# Substitutions in an antibody Fv directed at Selenoprotein O

A helical glutamate marks this site on Selenoprotein O, the target: the starting antibody Fv gathers heavy-chain loops around it and pairs it with an arginine. All structures and effects on binding described here are computed, not measured.

Target sequence: MGAKLGLFNEEEQDEALIYELLDLMEKYRADYTNTFRALTINKLENMALFESNEFQEWDGKWQARLNHQKQSKTEVLQLMKVSNPSVIPRNHRVEEALEAAEKGDLSVMEKLLKVLADPYAYVPEQEDYCSLPEPTDRPYRTFCGT

Starting Fv: VH: EVQLQQSGPELVKPGASVKMSCKASGYDFTLSVLHWVKQKPGQGLEWIGYINIFNGEIKYNEKFKGKATLTSDKSSSTAYMELSSLTSEDSAVYYCARNGYFSYWGQGTLVTVSA VL: DIVMTQSPATLSVTPGDRVSLSCRASQSVDSLVHWYRQKSHESPRLLIKYASQLLSGIPSRFSGSGSGSDFTLSINSVEPEDVGVYYCQNPSSSTVTFGSGTKLEIK

Predicted structure:
């Protein structure tokens, strides 16, 4: 749990810090994988969560906790990358790949499988596969890699 | 290309109301929080309040409750602030700003209250 | 409410000087302090977020430090373009508070 936030060694307040973030993610309907991906690469954009004042208060606590530990920003980044997947299988992308395969185009499935082979790679081709399905009757926005 | 374009200057009489606008472009307005800030001539910055477009939440500085009213229109990507019962103390530049570390500011709207 | 106290009120310097601007919060705010510069007749511009994180496009002569209640903005070698009023800010979820500002002038 702490590793997803780059926290080395357990400290008393770490659990509260983690649960506070999860509560905010629920309030703002934030995608779990995309949120931790955004924290990992430090691209806090295109999500209502990151625009909120509550998140900024939480982020201040997180920065203070990171500054309290001895590990460098590089070590924190590396721990977060191995703890937070860049991509996960998404039903709408699997359905797109299956539909294309039915029409004789296997390249969509081959690309999907390649991207999912190492979900922790953080390579540019993975960015397109972070997108969320479009809700009915409203505009869709991707929250992955801007 | 994120921009916050504010409405032009206002010259108003004491006791009147004024409504100013802040039009957003270059990002998804429906995900944003917009703050309003007052600055009297030659003075510092004073926070008025915010409106969270995502969930409709509105917060006011206690000093401005009853003075300022924050609204928005998602279809036009525009936030509004109305100031009521104007006095000379309300003469100031009013800024809109995006999110809690104010990385984007409007150019300001000058309000002059004169008898 | 949290009070942000800035000192000095005015700082007159020569180009090339090293300067430090102080901001003190009335209670601990962890690292939740942002710094702005406002040039004459302009909107404020964010320079530093979360006490020490320099925004993209801000010259490296600017830095920030501190946690808890005592915060400092430093300019390693002041340039004439750095003239303006510097504000610190604490943006809590219930209120947003600005310091009174430090005016930086060139002699």
């Amino acid at each position: 749990m702490g590793a997803k936030l780059g926290l080395f060694n357990e400290e008393e307040q770490d659990e509260a810090l983690i649960y506070e973030l999860l509560d905010l993610m629920e309030k703002y309907r934030a995608d779990y994988t995309n949120t931790f991906r955004a924290l990992t690469i430090n691209k806090l954009e295109n999500m209502a969560l990151f625009e909120s004042n509550e998140f900024q208060e939480w982020d201040g606590k997180w920065q203070a906790r990171l500054n309290h530990q001895k590990q460098s920003k590089t070590e924190v980044l590396q721990l977060m990358k191995v703890s937070n997947p860049s991509v996960i299988p998404r039903n709408h992308r699997v359905e797109e790949a299956l539909e294309a395969a039915e029409k004789g185009d296997l390249s969509v499935m081959e690309k999907l499988l390649k991207v999912l082979a190492d979900p922790y790679a953080y390579v540019p081709e993975q960015e397109d596969y972070c997108s969320l399905p479009e809700p009915t009757d409203r505009p869709y926005r991707t929250f992955c890699g801007t | 290309e994120v921009q916050l374009q504010q409405s032009g200057p206002e010259l108003v009489k004491p006791g009147a109301s004024v409504k100013m606008s802040c039009k957003a472009s270059g990002y998804d307005f429906t995900l944003s929080v917009l703050h309003w800030v007052k600055q009297k001539p030659g003075q510092g910055l004073e926070w008025i309040g915010y409106i969270n477009i995502f969930n409709g939440e509105i917060k006011y500085n206690e000093k401005f409750k009853g003075k300022a009213t924050l609204t928005s229109d998602k279809s036009s990507s525009t936030a509004y602030m109305e100031l009521s019962s104007l006095t000379s103390e309300d003469s100031a530049v009013y800024y809109c700003a995006r999110n809690g570390y104010f990385s984007y500011w409007g150019q300001g709207t000058l309000v002059t209250v004169s008898a | 409410d949290i009070v942000m106290t800035q000192s000095p009120a005015t700082l007159s310097v020569t180009p090339g000087d090293r300067v430090s601007l102080s901001c003190r919060a009335s209670q601990s705010v962890d690292s939740l302090v942002h710094w702005y510069r406002q040039k004459s007749h302009e909107s404020p511009r964010l320079l530093i977020k979360y006490a020490s994180q320099l925004l993209s496009g801000i010259p490296s002569r600017f830095s920030g430090s501190g946690s808890g209640s005592d915060f400092t903005l430093s300019i390693n070698s002041v340039e004439p373009e750095d003239v303006g009023v510097y504000y610190c800010q604490n943006p809590s979820s219930s209120t947003v508070t600005f310091g009174s500002g430090t005016k930086l002038e060139i002699k």

HC and LC denote the antibody's heavy and light chains, numbered sequentially along each chain and not by an antibody scheme. Each round is compared with the parent sequence, the best design up to that point.

## Round 1: HC Gly100Thr

HC Gly100Thr leaves predicted binding essentially unchanged. This CDR-H3 glycine only grazes target Glu51 and Gln56, and threonine likewise just brushes Glu51. Backbone hydrogen bonds appear from HC Val33 to target Glu51 and from HC Asn99 to target Gln56, without a net benefit. The substitution is not retained.

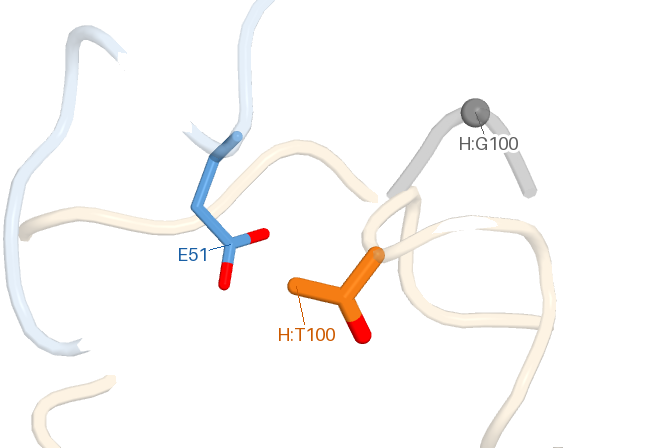
HC Gly100Thr beside target Glu51, with the old binder laid onto the new pose, the old side chain in gray, the new in orange and the target in blue. Each close-up shows one of several predicted models, with close polar atoms joined by dashes; some don't hold up in repeat predictions, and the text doesn't count them.

## Round 2: HC Glu57Lys, Arg98Tyr and Asn99Arg; LC Asp30Gln

With HC Glu57Lys, Arg98Tyr and Asn99Arg plus LC Asp30Gln, the Fv is far less likely to bind, by the model. In the parent sequence, HC Glu57 forms a salt bridge with target Lys27, and HC Arg98 forms another with target Glu51, against which HC Asn99 also rests. LC Asp30 is peripheral. The variant cannot be placed reliably and is discarded. Removing both salt bridges is a plausible cause, although no substitution is tested alone.

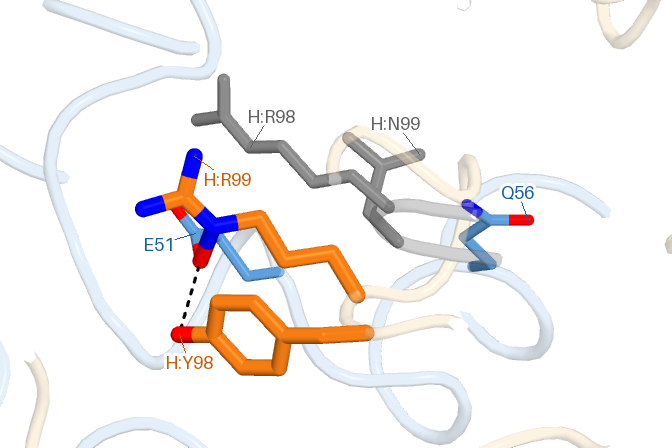
HC Asn99Arg and Arg98Tyr with target Glu51 and Gln56.

## Round 3: HC Arg98Lys

By the score, HC Arg98Lys is on a par with the parent sequence. Lysine preserves both the packing and the salt bridge between CDR-H3 and target Glu51, suggesting that either long, positive side chain can serve this carboxylate. Arginine stays.

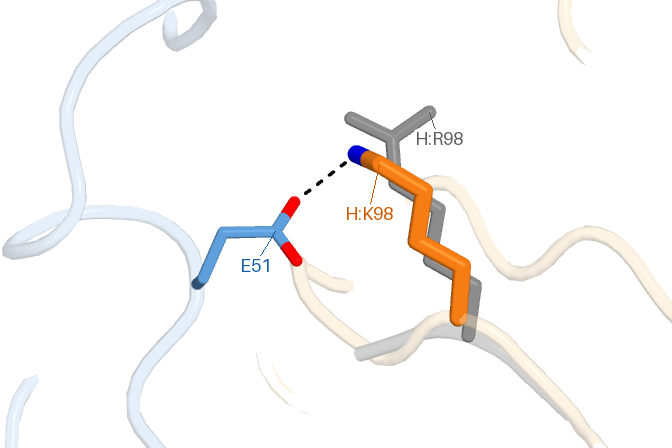
HC Arg98Lys with target Glu51.

## Round 4: HC Leu31Phe

HC Leu31Phe is predicted to diminish binding. The CDR-H1 leucine lies against target Asn46 and Ala48, whereas phenylalanine keeps only Ala48. A flat, rigid ring may follow this surface less well than a branched aliphatic chain, and leucine is kept.

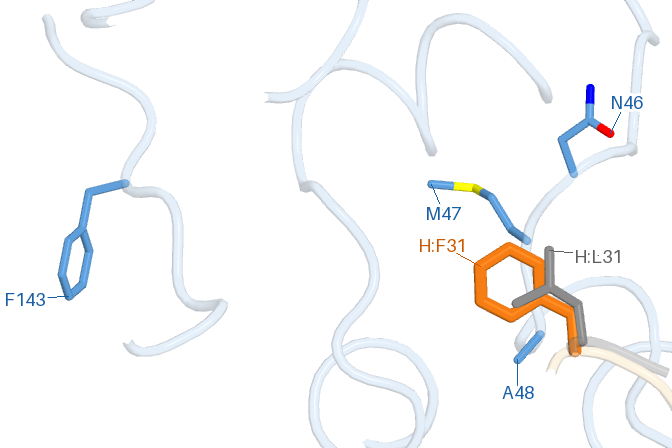
HC Leu31Phe with target Asn46, Met47, Ala48 and Phe143.

## Round 5: HC Tyr50His and Phe54Met; LC His34Gln

Combining HC Tyr50His and Phe54Met with LC His34Gln gives a far inferior design by the score. In the original CDR-H2, HC Tyr50 leans on target Asn53 and HC Phe54 covers target Tyr28 and Ala48, while LC His34 only skims target Gln56. The variant has no dependable pose and is dropped. Reduced aromatic packing may contribute, but the effects cannot be separated.

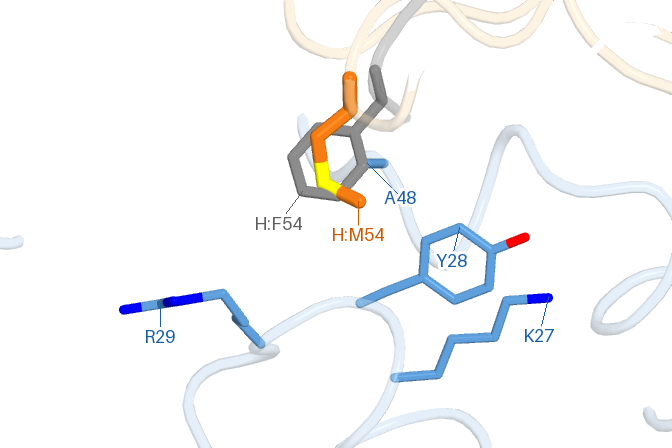
HC Phe54Met with target Lys27, Tyr28, Arg29 and Ala48.

## Round 6: HC Asn55Asp, Arg98Phe and Gly100Asp

Together, HC Asn55Asp, Arg98Phe and Gly100Asp are predicted to diminish binding sharply. The asparagine and glycine make only marginal contacts, but the arginine supplies the salt bridge to target Glu51. Trading that positive charge for added carboxylates near an acidic surface probably hurts, though the variant's placement is too uncertain to show it. The parent sequence stands.

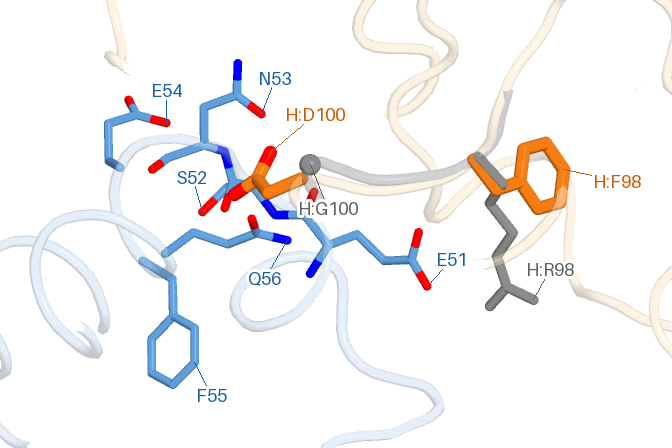
HC Gly100Asp and Arg98Phe, laid onto the earlier design's pose, with target Glu51 through Gln56.

## Round 7: HC Asn52Val; LC Tyr50Leu and Ser93Thr

The model finds the Fv less likely to bind with HC Asn52Val, LC Tyr50Leu and LC Ser93Thr. Valine cannot make the hydrogen bond from HC Asn52 to target Tyr28. LC Leu50 still meets target Asp59, but loses the tyrosine's hydrogen bond to it and the contact with Gly60. LC Thr93 keeps the hydrogen bonds to target Glu57 while its packing moves off Asn53, and HC His35 loses its bond to that asparagine. The lost polar contacts may explain the decline, and the set is rejected.

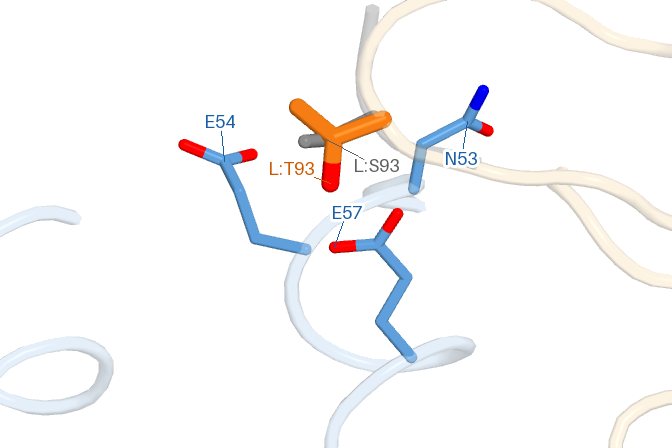
LC Ser93Thr with target Asn53, Glu54 and Glu57.

## Round 8: HC Val33Thr and Gly100Thr; LC Asp30Tyr and Ser52Asn

HC Val33Thr and Gly100Thr, joined by LC Asp30Tyr and Ser52Asn, are predicted to boost binding. In CDR-L1, LC Tyr30 lies against target Lys61 and Ala64, which aspartate scarcely reaches, and LC Ser31 now meets Ala64 too. HC Thr33 replaces valine's packing against target Glu51 with a hydrogen bond to its backbone, and HC Asn99 gains one to the backbone of target Ser52. LC Asn52 and HC Thr100 make only glancing contacts.

Because HC Gly100Thr is neutral alone, the gain probably involves the other substitutions. All four enter the parent sequence.

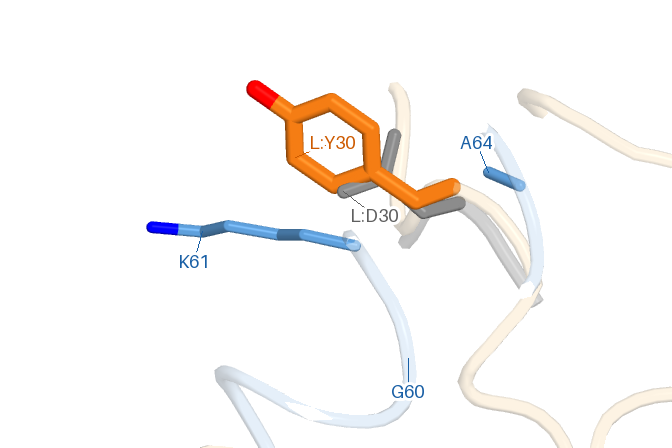
LC Asp30Tyr with target Gly60, Lys61 and Ala64.

## Round 9: HC Thr33Glu, Phe54Leu and Asn55Glu; LC Ser92Asp

A variant bearing HC Thr33Glu, Phe54Leu and Asn55Glu with LC Ser92Asp is far inferior by the score. It removes the threonine bonded to the backbone of target Glu51 and the ring covering target Tyr28 and Ala48; the other two positions are lightly engaged. No trustworthy pose emerges, so repulsion of the new carboxylates by target Glu51 and Glu57 remains an inference. None is carried forward.

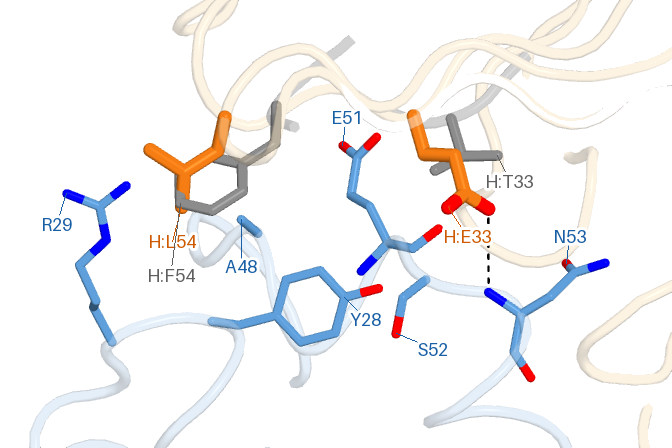
HC Thr33Glu and Phe54Leu with target Tyr28, Arg29, Ala48 and Glu51 through Asn53.

## Round 10: LC Pro91Leu

LC Pro91Leu makes the Fv more likely to bind, by the model. The CDR-L3 proline rests on target Gln56 alone, whereas leucine spans Asn53, Gln56 and Glu57. LC Ser94 gains a backbone hydrogen bond to target Glu57, although LC Ser93 gives up its side-chain bond there and its contact with Glu54, and HC Asn99 stops packing against target Glu51. The broader coverage apparently outweighs these losses, illustrating that polar residues also offer surface for packing. Leucine is adopted.

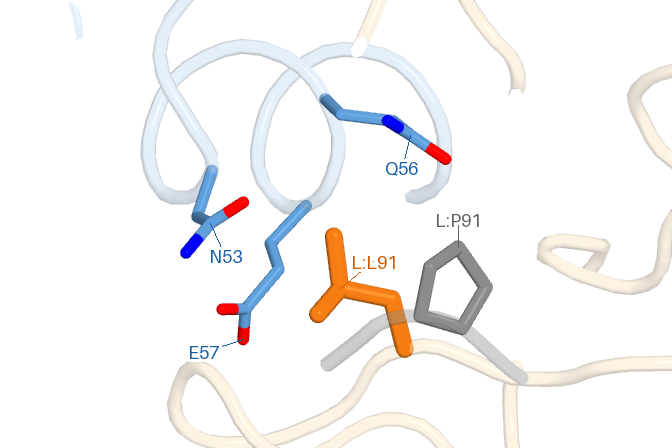
LC Pro91Leu with target Asn53, Gln56 and Glu57.

## Round 11: LC Leu91Asp

Predicted binding diminishes with LC Leu91Asp. Of leucine's broad contact, only a light touch on target Gln56 remains. HC His35 and Asn99 lose hydrogen bonds to target Asn53, and the latter also to Gln56, while HC Tyr101 gains one to target Asp59. Aspartate is probably too short to fill the space and poorly suited to nearby target Glu57. Leucine remains.

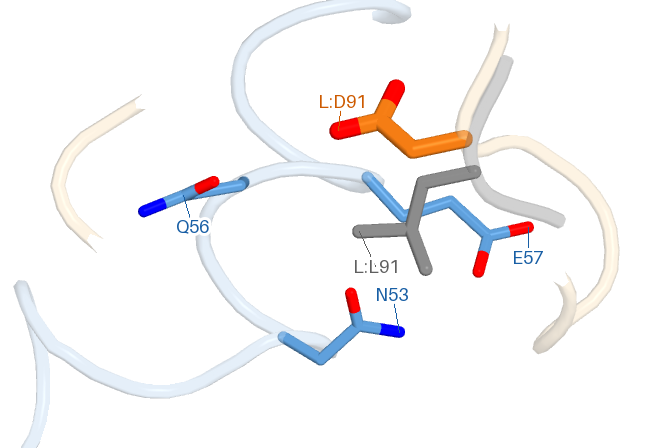
LC Leu91Asp with target Asn53, Gln56 and Glu57.

## Round 12: HC Leu31Gln and Thr100Gly; LC Tyr30Asp and Leu91Pro

HC Leu31Gln, together with the reversions HC Thr100Gly, LC Tyr30Asp and LC Leu91Pro, is inferior by the score. HC Gln31 loses target Asn46 but bonds to the backbone of Ala48, and HC Gly100 has no stable contact. The LC reversions surrender packing against target Lys61 and Ala64, and against Asn53 and Glu57. Round 10 suggests that the proline accounts for some of the decline, while glutamine's effect is unresolved. The parent sequence is unchanged.

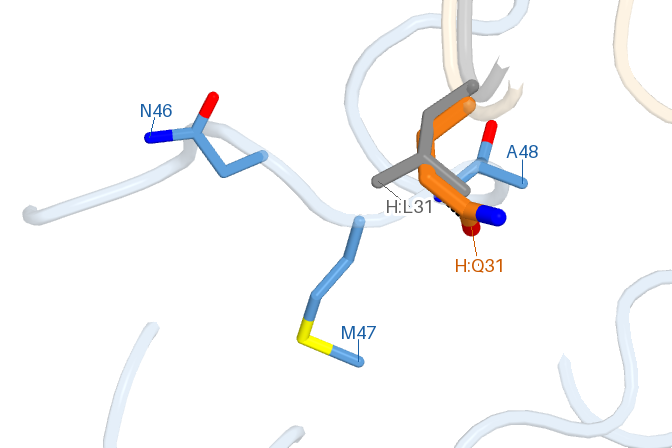
HC Leu31Gln with target Asn46, Met47 and Ala48.

## Round 13: HC Tyr50Glu, Arg98Leu and Thr100Ile

By the model, binding becomes much less likely with HC Tyr50Glu, Arg98Leu and Thr100Ile. HC Glu50 exchanges packing against target Asn53 for a hydrogen bond, and HC Ile100 newly covers target Ser52, Asn53 and Gln56. However, HC Leu98 cannot form the salt bridge to target Glu51, and hydrogen bonds from HC His35 and Asn99 are lost. The added packing seems not to compensate, and the variant is set aside.

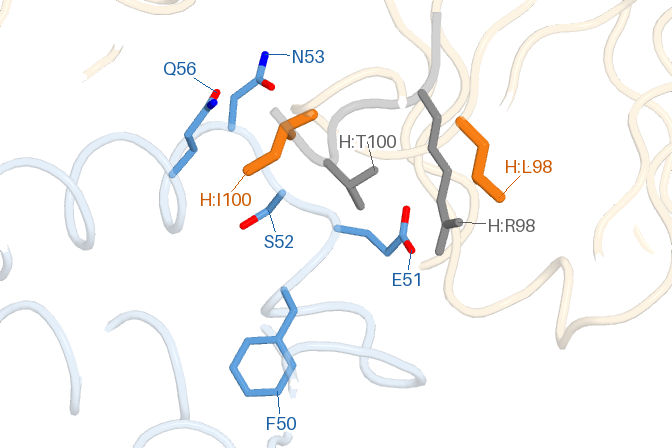
HC Thr100Ile and Arg98Leu with target Phe50 through Asn53 and Gln56.

## Round 14: HC Thr33Asn and Phe54Trp; LC Ser31Ala

The design with HC Thr33Asn, HC Phe54Trp and LC Ser31Ala is superior by the score. HC Asn33 bonds to target Asn53 in place of the Glu51 backbone. The larger ring of HC Trp54 keeps target Tyr28 and Ala48 and adds Arg29, while LC Ala31 extends contact from target Ala64 to Gln63 as well. Any of these could contribute, and all are retained.

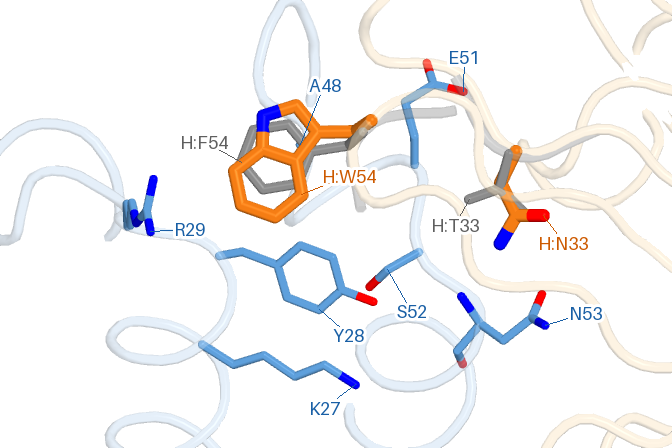
HC Phe54Trp and Thr33Asn with target Lys27 through Arg29, Ala48 and Glu51 through Asn53.

## The resulting Fv

The best design overall carries HC Val33Asn, Phe54Trp and Gly100Thr with LC Asp30Tyr, Ser31Ala, Ser52Asn and Pro91Leu. It is far superior to the start by the score, and its interface is predicted with confidence.

Final Fv: VH: EVQLQQSGPELVKPGASVKMSCKASGYDFTLSNLHWVKQKPGQGLEWIGYINIWNGEIKYNEKFKGKATLTSDKSSSTAYMELSSLTSEDSAVYYCARNTYFSYWGQGTLVTVSA VL: DIVMTQSPATLSVTPGDRVSLSCRASQSVYALVHWYRQKSHESPRLLIKYANQLLSGIPSRFSGSGSGSDFTLSINSVEPEDVGVYYCQNLSSSTVTFGSGTKLEIK

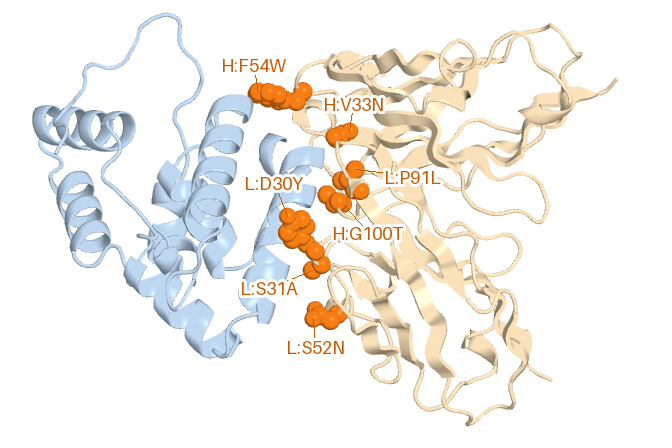
The final complex, with the target in pale blue, the Fv in pale orange and side chains that differ from the start as orange spheres.

## What the predictions favor

At the polar center, the predictions favor arginine or lysine at HC 98 opposite target Glu51, with HC Asn33, His35 and Asn99 hydrogen bonding to target Asn53. The final model also pairs HC Glu57 with target Lys27, and LC Tyr50 with target Asp59.

For packing, single substitutions support leucine at LC 91, across target Asn53, Gln56 and Glu57, and leucine over phenylalanine at HC 31. Large aromatics at HC 54, over target Tyr28 and Ala48, and at LC 30, over target Lys61 and Ala64, are favored only as parts of combinations.

The predictions disfavor aspartate at LC 91. With less certainty about individual causes, they also argue against adding acids near target Glu51 or Glu57, removing the charge at HC 98, and replacing Tyr50 in either HC or LC.